# A Helical Minibinder for Coproporphyrinogen III Oxidase

A tryptophan on a loop of coproporphyrinogen III oxidase offers its broad indole ring at one edge of the site studied here. Neighbouring tyrosines and a helix bearing hydrophobic and acidic side chains make up much of the remainder, which an 82-residue minibinder meets with two helices.

Target sequence: MALQHEFVFVSNEKKGLDFIGIDWIELCFLYKEEATIDECVVLSDELIVYLLDFTHWIPTYYPAKRAEGFGIHYYGITKIEQQGAVIAEQLLCSLVNMFSLAPETIELTGQFQWGNDNNTDGEYERYVFDRDKLCQDLNSFIRLLCRVKNGEGYILHYGI

Starting binder: AARREREKRALERLMARLERTIKVLEKRIEIQEKQFDIKIEKMGGNPRQREREKEQLEEAKEYQKLLVALAARIEAKLEEMA

This is the structural model for those sequences.
Amino acid sequence: MALQHEFVFVSNEKKGLDFIGIDWIELCFLYKEEATIDECVVLSDELIVYLLDFTHWIPTYYPAKRAEGFGIHYYGITKIEQQGAVIAEQLLCSLVNMFSLAPETIELTGQFQWGNDNNTDGEYERYVFDRDKLCQDLNSFIRLLCRVKNGEGYILHYGI
Amino acid sequence: AARREREKRALERLMARLERTIKVLEKRIEIQEKQFDIKIEKMGGNPRQREREKEQLEEAKEYQKLLVALAARIEAKLEEMA
């Protein structure tokens, strides 16, 4: 069963609605339930793990700590606002250009994982992507980021 | 009546999502704790990498606490609507 990360665009028109008495994390999950197909992009966990260090270049907001910072949280909810979207959009455009050079099937070497029983055996995870599907998903994310850059809203990242 | 039923169904969907997410987190935390312990034994302790992994594990546990608390609140709301 493949783990996934979800990115949801939340329009600024929703900011004026019924926040009274609703906890921030409950509101985030309500926004996820209300999101249309055009407002949501799903990326595989393997892709996010492979690229996680690069996401630390993106300015973000961490509702759980009420703090500005950098990068998406692998676990938890992260907010990408207008300033971060400028950087994120450029990063994703560069990634699309890079992956477009790949063969139709992209094979990446992931993290090393040891076995369960403390022997010396272990293996590297292997990530396999369809190039065109990967680039299509990244371009969909770029379209959401462009809306955020234009001041239309923000993006919530739902980690694992 | 229709509004209340719609609200109830929305909360039920949210509860199902939360329960699934919490279950995934429980499994991930267990796996990460095992891998962290094995890496300490095998690698001899790269302090920077170990600190990063420790921080990520702590964030997972904090997120789990937030979701469990939210699920409890949603369950209470659903009981009031029963």

All structures are computed, and every change in binding reflects how a predictive model rates the interface rather than a measurement. Each round makes two binder substitutions in the incumbent, the best design so far.

## The tyrosine loop and its flanks

Round 1 combines L25K and R28K, and underperforms the starting design in silico by a wide margin. On the first helix, Leu25 lies against target Tyr75 and Ile160, whereas lysine only hydrogen-bonds to the Ile160 backbone. Lys28 keeps arginine's contact with target Leu3 and reaches Ile160, but loses both Tyr74 and Tyr75. Placing a charge in a hydrophobic patch is a plausible cost, although the substitutions are not separated.

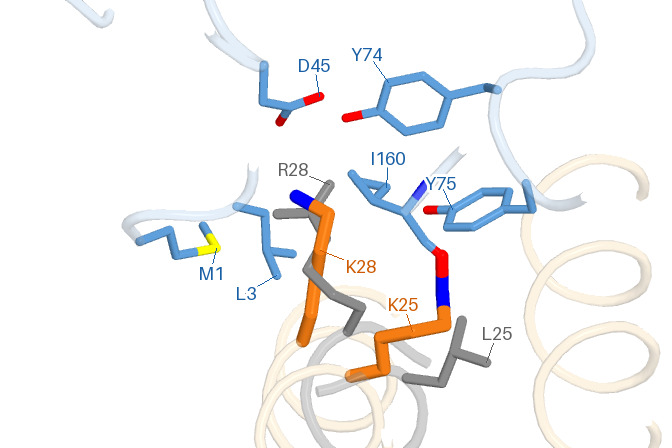
Binder substitutions R28K and L25K near target Leu3, Tyr74, Tyr75 and Ile160, with old side chains gray, new ones orange and target residues blue. In every panel, a dashed line is a polar contact in that particular model; the text goes by what most predictions agree on, which may be fewer bonds.

In round 2, L18F with R52H falls far below the incumbent in silico. Phenylalanine rests on target Phe29 as leucine did, but histidine on the second helix gives up the salt bridge to target Asp53. Binder Gln56, Tyr63 and Leu66 also shed contacts, suggesting that the pair disturbs how that helix sits.

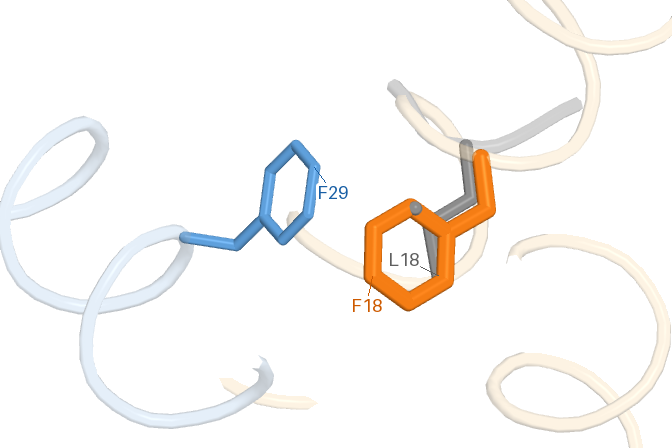
Binder substitution L18F beside target Phe29.

Round 3 introduces K42M and E59Y, which together underperform in silico. Methionine preserves lysine's contact with target Trp114. Tyr59 lies against target Tyr62 and His73 but lacks the glutamate's hydrogen bond to His73, so added aromatic surface may be a poor exchange for that polar contact.

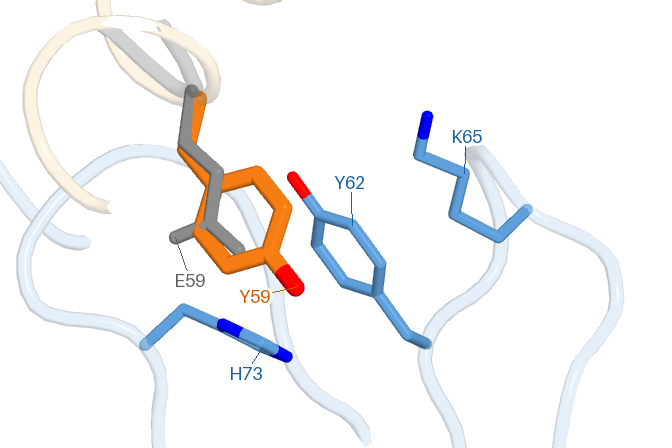
Binder substitution E59Y with target Tyr62, Lys65 and His73.

## The acidic edge and the hydrophobic helix face

Q56Y and R73K, in round 4, also underperform in silico. Gln56 fits against target Tyr74 and Tyr75, while the bulkier tyrosine only grazes Tyr75 and Leu52. Lys73 retains the salt bridge to target Asp23 and adds one to Glu26. That gain evidently does not offset the other changes, which include binder Tyr63 and Leu67 leaving target Ile25.

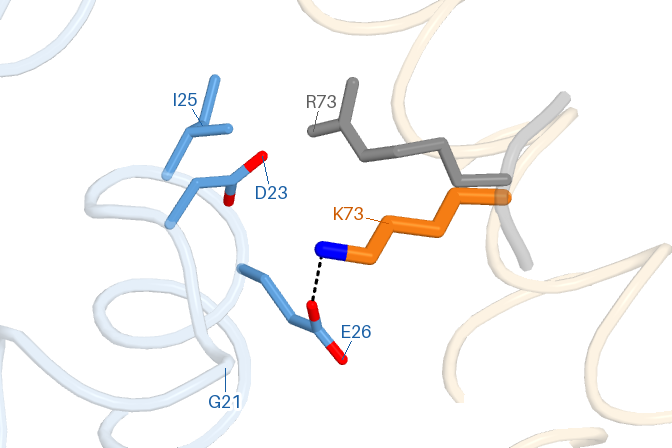
Binder substitution R73K near target Asp23, Ile25 and Glu26.

Round 5 pairs Q35E with L70V, and the incumbent outperforms it in silico. Gln35 hydrogen-bonds to the backbone of target Trp114; glutamate, lacking the amide's donor group, merely brushes Gln113. Val70 stays on target Ile25 and Glu26 and adds Asp23, but binder Tyr63 and Leu66 lose hydrophobic contacts further along the helix. Either change could be responsible.

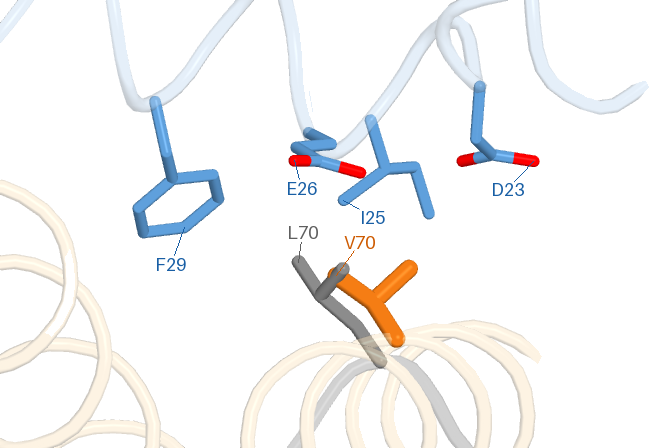
Binder substitution L70V with target Asp23, Ile25, Glu26 and Phe29.

With R13E and L25K, round 6 underperforms severely in silico. The variant cannot be placed on the target with confidence, so its contacts are unknown. It removes an arginine that skims target Glu33 and the leucine on Tyr75 and Ile160. Both designs containing Lys25 fare very poorly, which suggests that this position needs a nonpolar side chain.

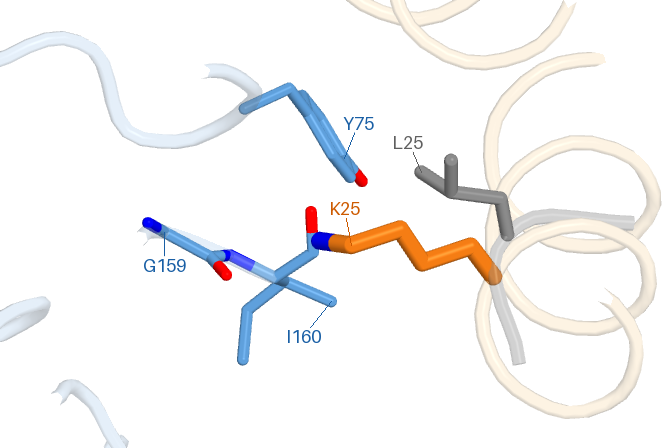
Binder substitution L25K near target Tyr75, Gly159 and Ile160, with the variant laid onto the earlier design's pose.

Round 7 brings R17E and Y63W, and outperforms the incumbent in silico. Arg17 pairs with target Glu33 but sits close to the like charge of Lys32; glutamate forms a salt bridge with that lysine and still touches Phe29. Trp63 keeps tyrosine's contacts with target Ile25 and Gly76 and extends to Trp24 and Ile77. Relieved repulsion and fuller hydrophobic packing could each contribute, and both substitutions are carried forward.

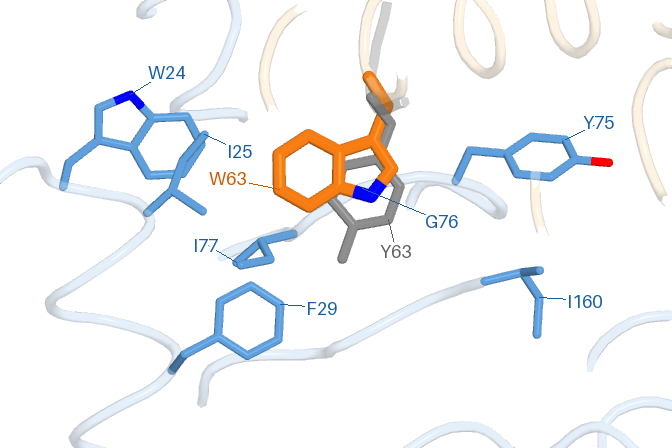
Binder substitution Y63W among target Trp24, Ile25, Phe29, Tyr75, Gly76, Ile77 and Ile160.

In round 8, E59Q plus L70F underperforms the new incumbent in silico. Glutamine stays beside target His73 but loses the hydrogen bond. Phe70 meets the same target residues as leucine, Asp23, Ile25 and Glu26, so its ring finds no new partner. The missing bond is the more visible explanation, though not an isolated one.

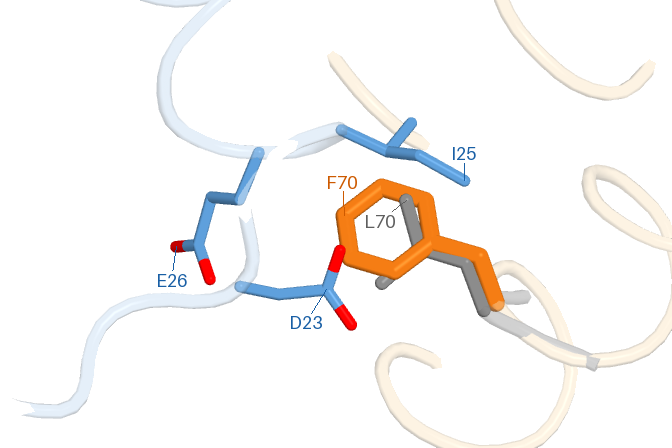
Binder substitution L70F against target Asp23, Ile25 and Glu26.

## Around the central tyrosines and the outer rim

R28K and K77R make up round 9, which outperforms the incumbent in silico; both are retained. With Leu25 present, Lys28 preserves arginine's contacts with target Leu3 and Tyr74, including the hydrogen bond, and adds Tyr75. Binder Gln32 also engages that tyrosine. Arg77 turns a glancing contact with target Glu26 into a salt bridge. The success of a design containing Lys28 points further to L25K as the liability in round 1.

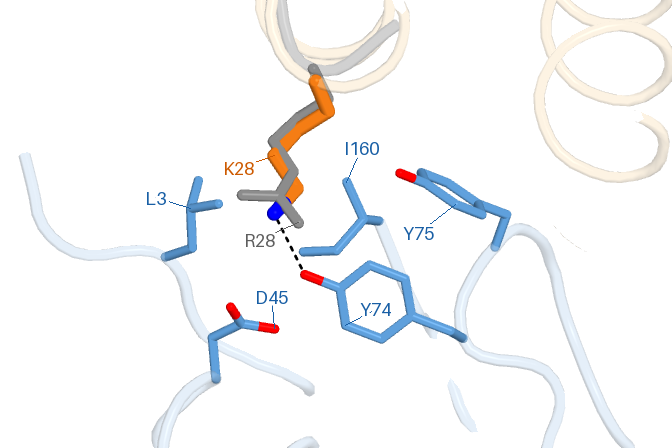
Binder substitution R28K with target Leu3, Asp45, Tyr74, Tyr75 and Ile160.

Round 10 tests A10Q and I38M and matches the incumbent in silico, so neither is kept. Gln10 reaches target Leu30, where alanine has no steady partner, and methionine replaces isoleucine against target Trp114. The extra peripheral contact brings no apparent benefit.

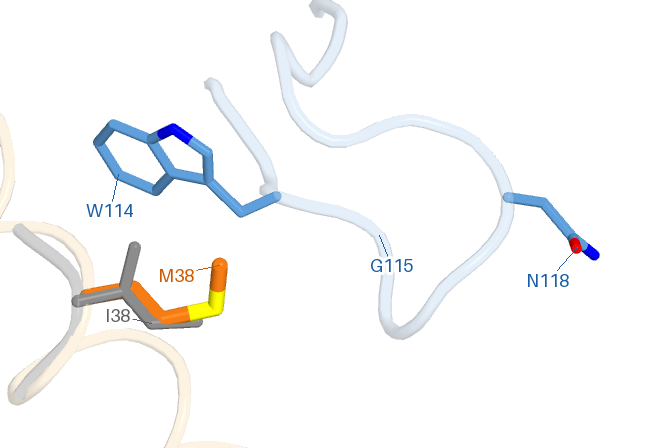
Binder substitution I38M near target Trp114, Gly115 and Asn118.

For round 11, L14W joins E59Q, and the pair underperforms in silico. Trp14 keeps leucine's contact with target Phe29 but not Glu26, while binder Glu17 leaves Phe29. Gln59 again lacks the hydrogen bond to target His73 and also loses Tyr62. Every replacement of Glu59 breaks that bond and belongs to a poorer design, supporting a role for the carboxylate.

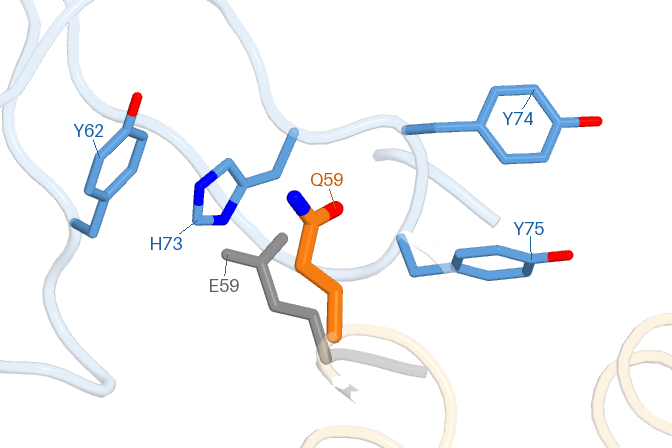
Binder substitution E59Q near target Tyr62, His73, Tyr74 and Tyr75.

The variant of round 12, L14P with R52L, underperforms in silico. Proline abandons target Glu26 and Phe29, only skimming Glu33, and may distort the first helix because it has no backbone amide hydrogen. Leu52 cannot replace arginine's salt bridge to target Asp53 and finds no lasting contact.

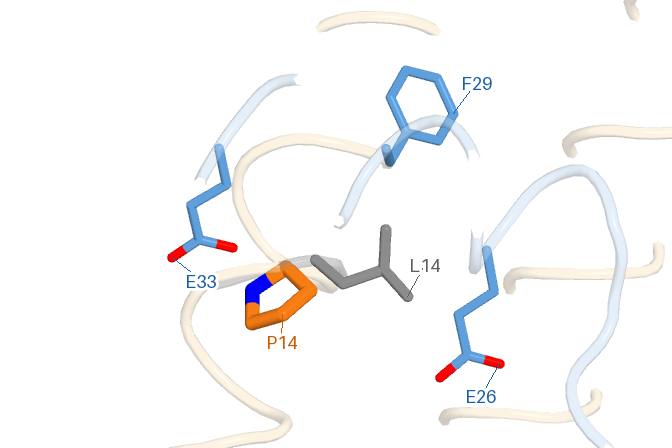
Binder substitution L14P with target Glu26, Phe29 and Glu33.

Round 13 combines A60V and R73M and underperforms the incumbent in silico. Valine touches target Tyr75 as alanine does, but binder Lys28 loses target Leu3 and Tyr74, and binder Gln32 no longer packs against Tyr75. The branched side chain may crowd this region. Neutral Met73 meanwhile forfeits the salt bridge to target Asp23.

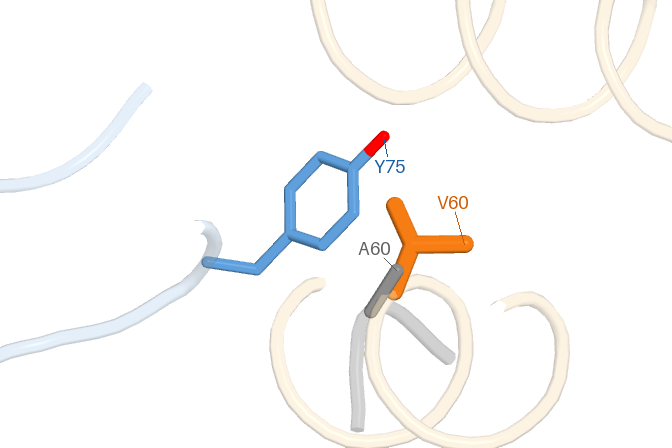
Binder substitution A60V against target Tyr75.

## The tryptophan loop and peripheral charges

In round 14, I38M and R77E perform on a par with the incumbent in silico and are not adopted. Met38 again covers target Trp114, while Glu77 loses the salt bridge to target Glu26. Tolerance of this charge reversal suggests that the bridge matters little, and that the gain in round 9 may owe more to Lys28.

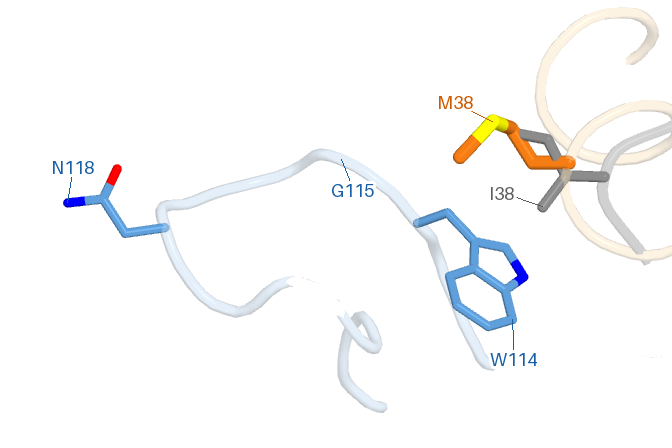
Binder substitution I38M beside target Trp114, Gly115 and Asn118.

K34H with I38M, in round 15, neither outperforms nor underperforms in silico, and the incumbent stays. Lys34 has no persistent partner, whereas histidine hydrogen-bonds to the backbone of target Gly115. Met38 keeps the Trp114 contact. On an exposed loop, the new bond may simply replace one to water.

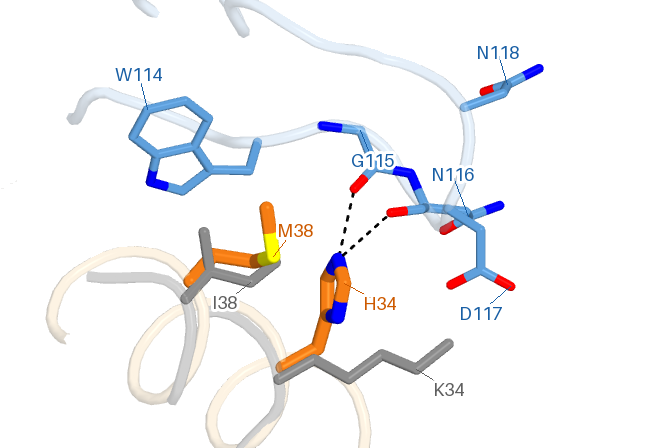
Binder substitutions K34H and I38M along the target loop from Trp114 to Asn118.

Round 16 makes A10Q and K42R, and is level with the incumbent in silico. Gln10 again touches target Leu30, and arginine lies against Trp114 as lysine does. Binder Arg52 loses its salt bridge to target Asp53 without evident penalty, cautioning against blaming that bridge alone for rounds 2 and 12. Neither substitution is kept.

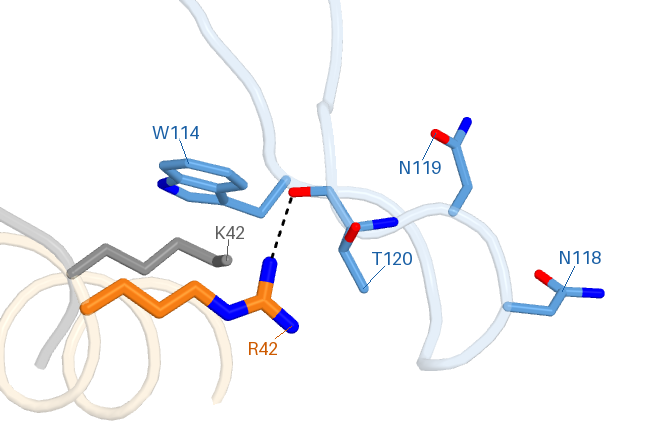
Binder substitution K42R with target Trp114, Asn118, Asn119 and Thr120.

## What the target asks of a binder

The best design is that of round 9, carrying R17E, R28K, Y63W and K77R. It outperforms the starting design in silico, and its interface is predicted with confidence.

Final binder: AARREREKRALERLMAELERTIKVLEKKIEIQEKQFDIKIEKMGGNPRQREREKEQLEEAKEWQKLLVALAARIEARLEEMA

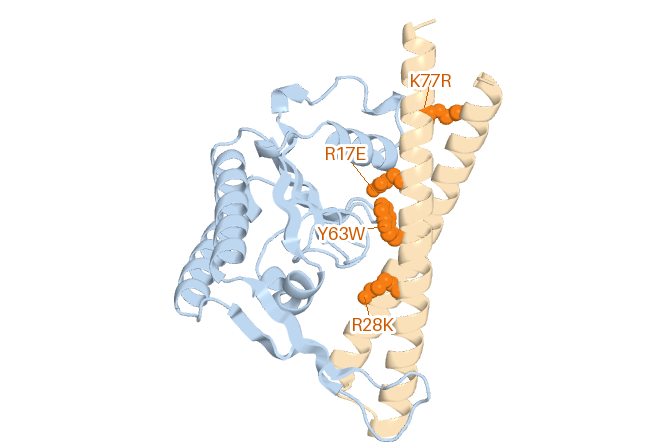
The whole final complex, with the target pale blue, the binder pale orange and side chains that differ from the start as orange spheres.

The predictions favor a hydrophobic centre with well-matched polar contacts, although paired substitutions leave individual contributions uncertain. Around target Tyr74 and Tyr75, they favor binder Leu25, a small Ala60, and slender polar side chains in Lys28, Gln32 and Gln56. Trp63 spans target Trp24, Ile25, Gly76 and Ile77 and hydrogen-bonds to the Ile160 backbone. Leucines at binder positions 14, 18, 66 and 70 cover the helix face bearing target Ile25 and Phe29.

The preferred polar pairings are binder Glu17 with target Lys32, Glu59 with target His73, Gln35 with the target Trp114 backbone, and Arg73 with target Asp23. Binder positions 38 and 42 accept similar side chains against Trp114, while positions 10, 34 and 77 appear permissive.

The predictions argue most strongly against lysine at binder position 25. They also discourage replacing Glu59, placing proline at 14, and adding bulk at 14, 18, 56, 60 or 70. Extra contacts at the rim alone bring no predicted gain in binding.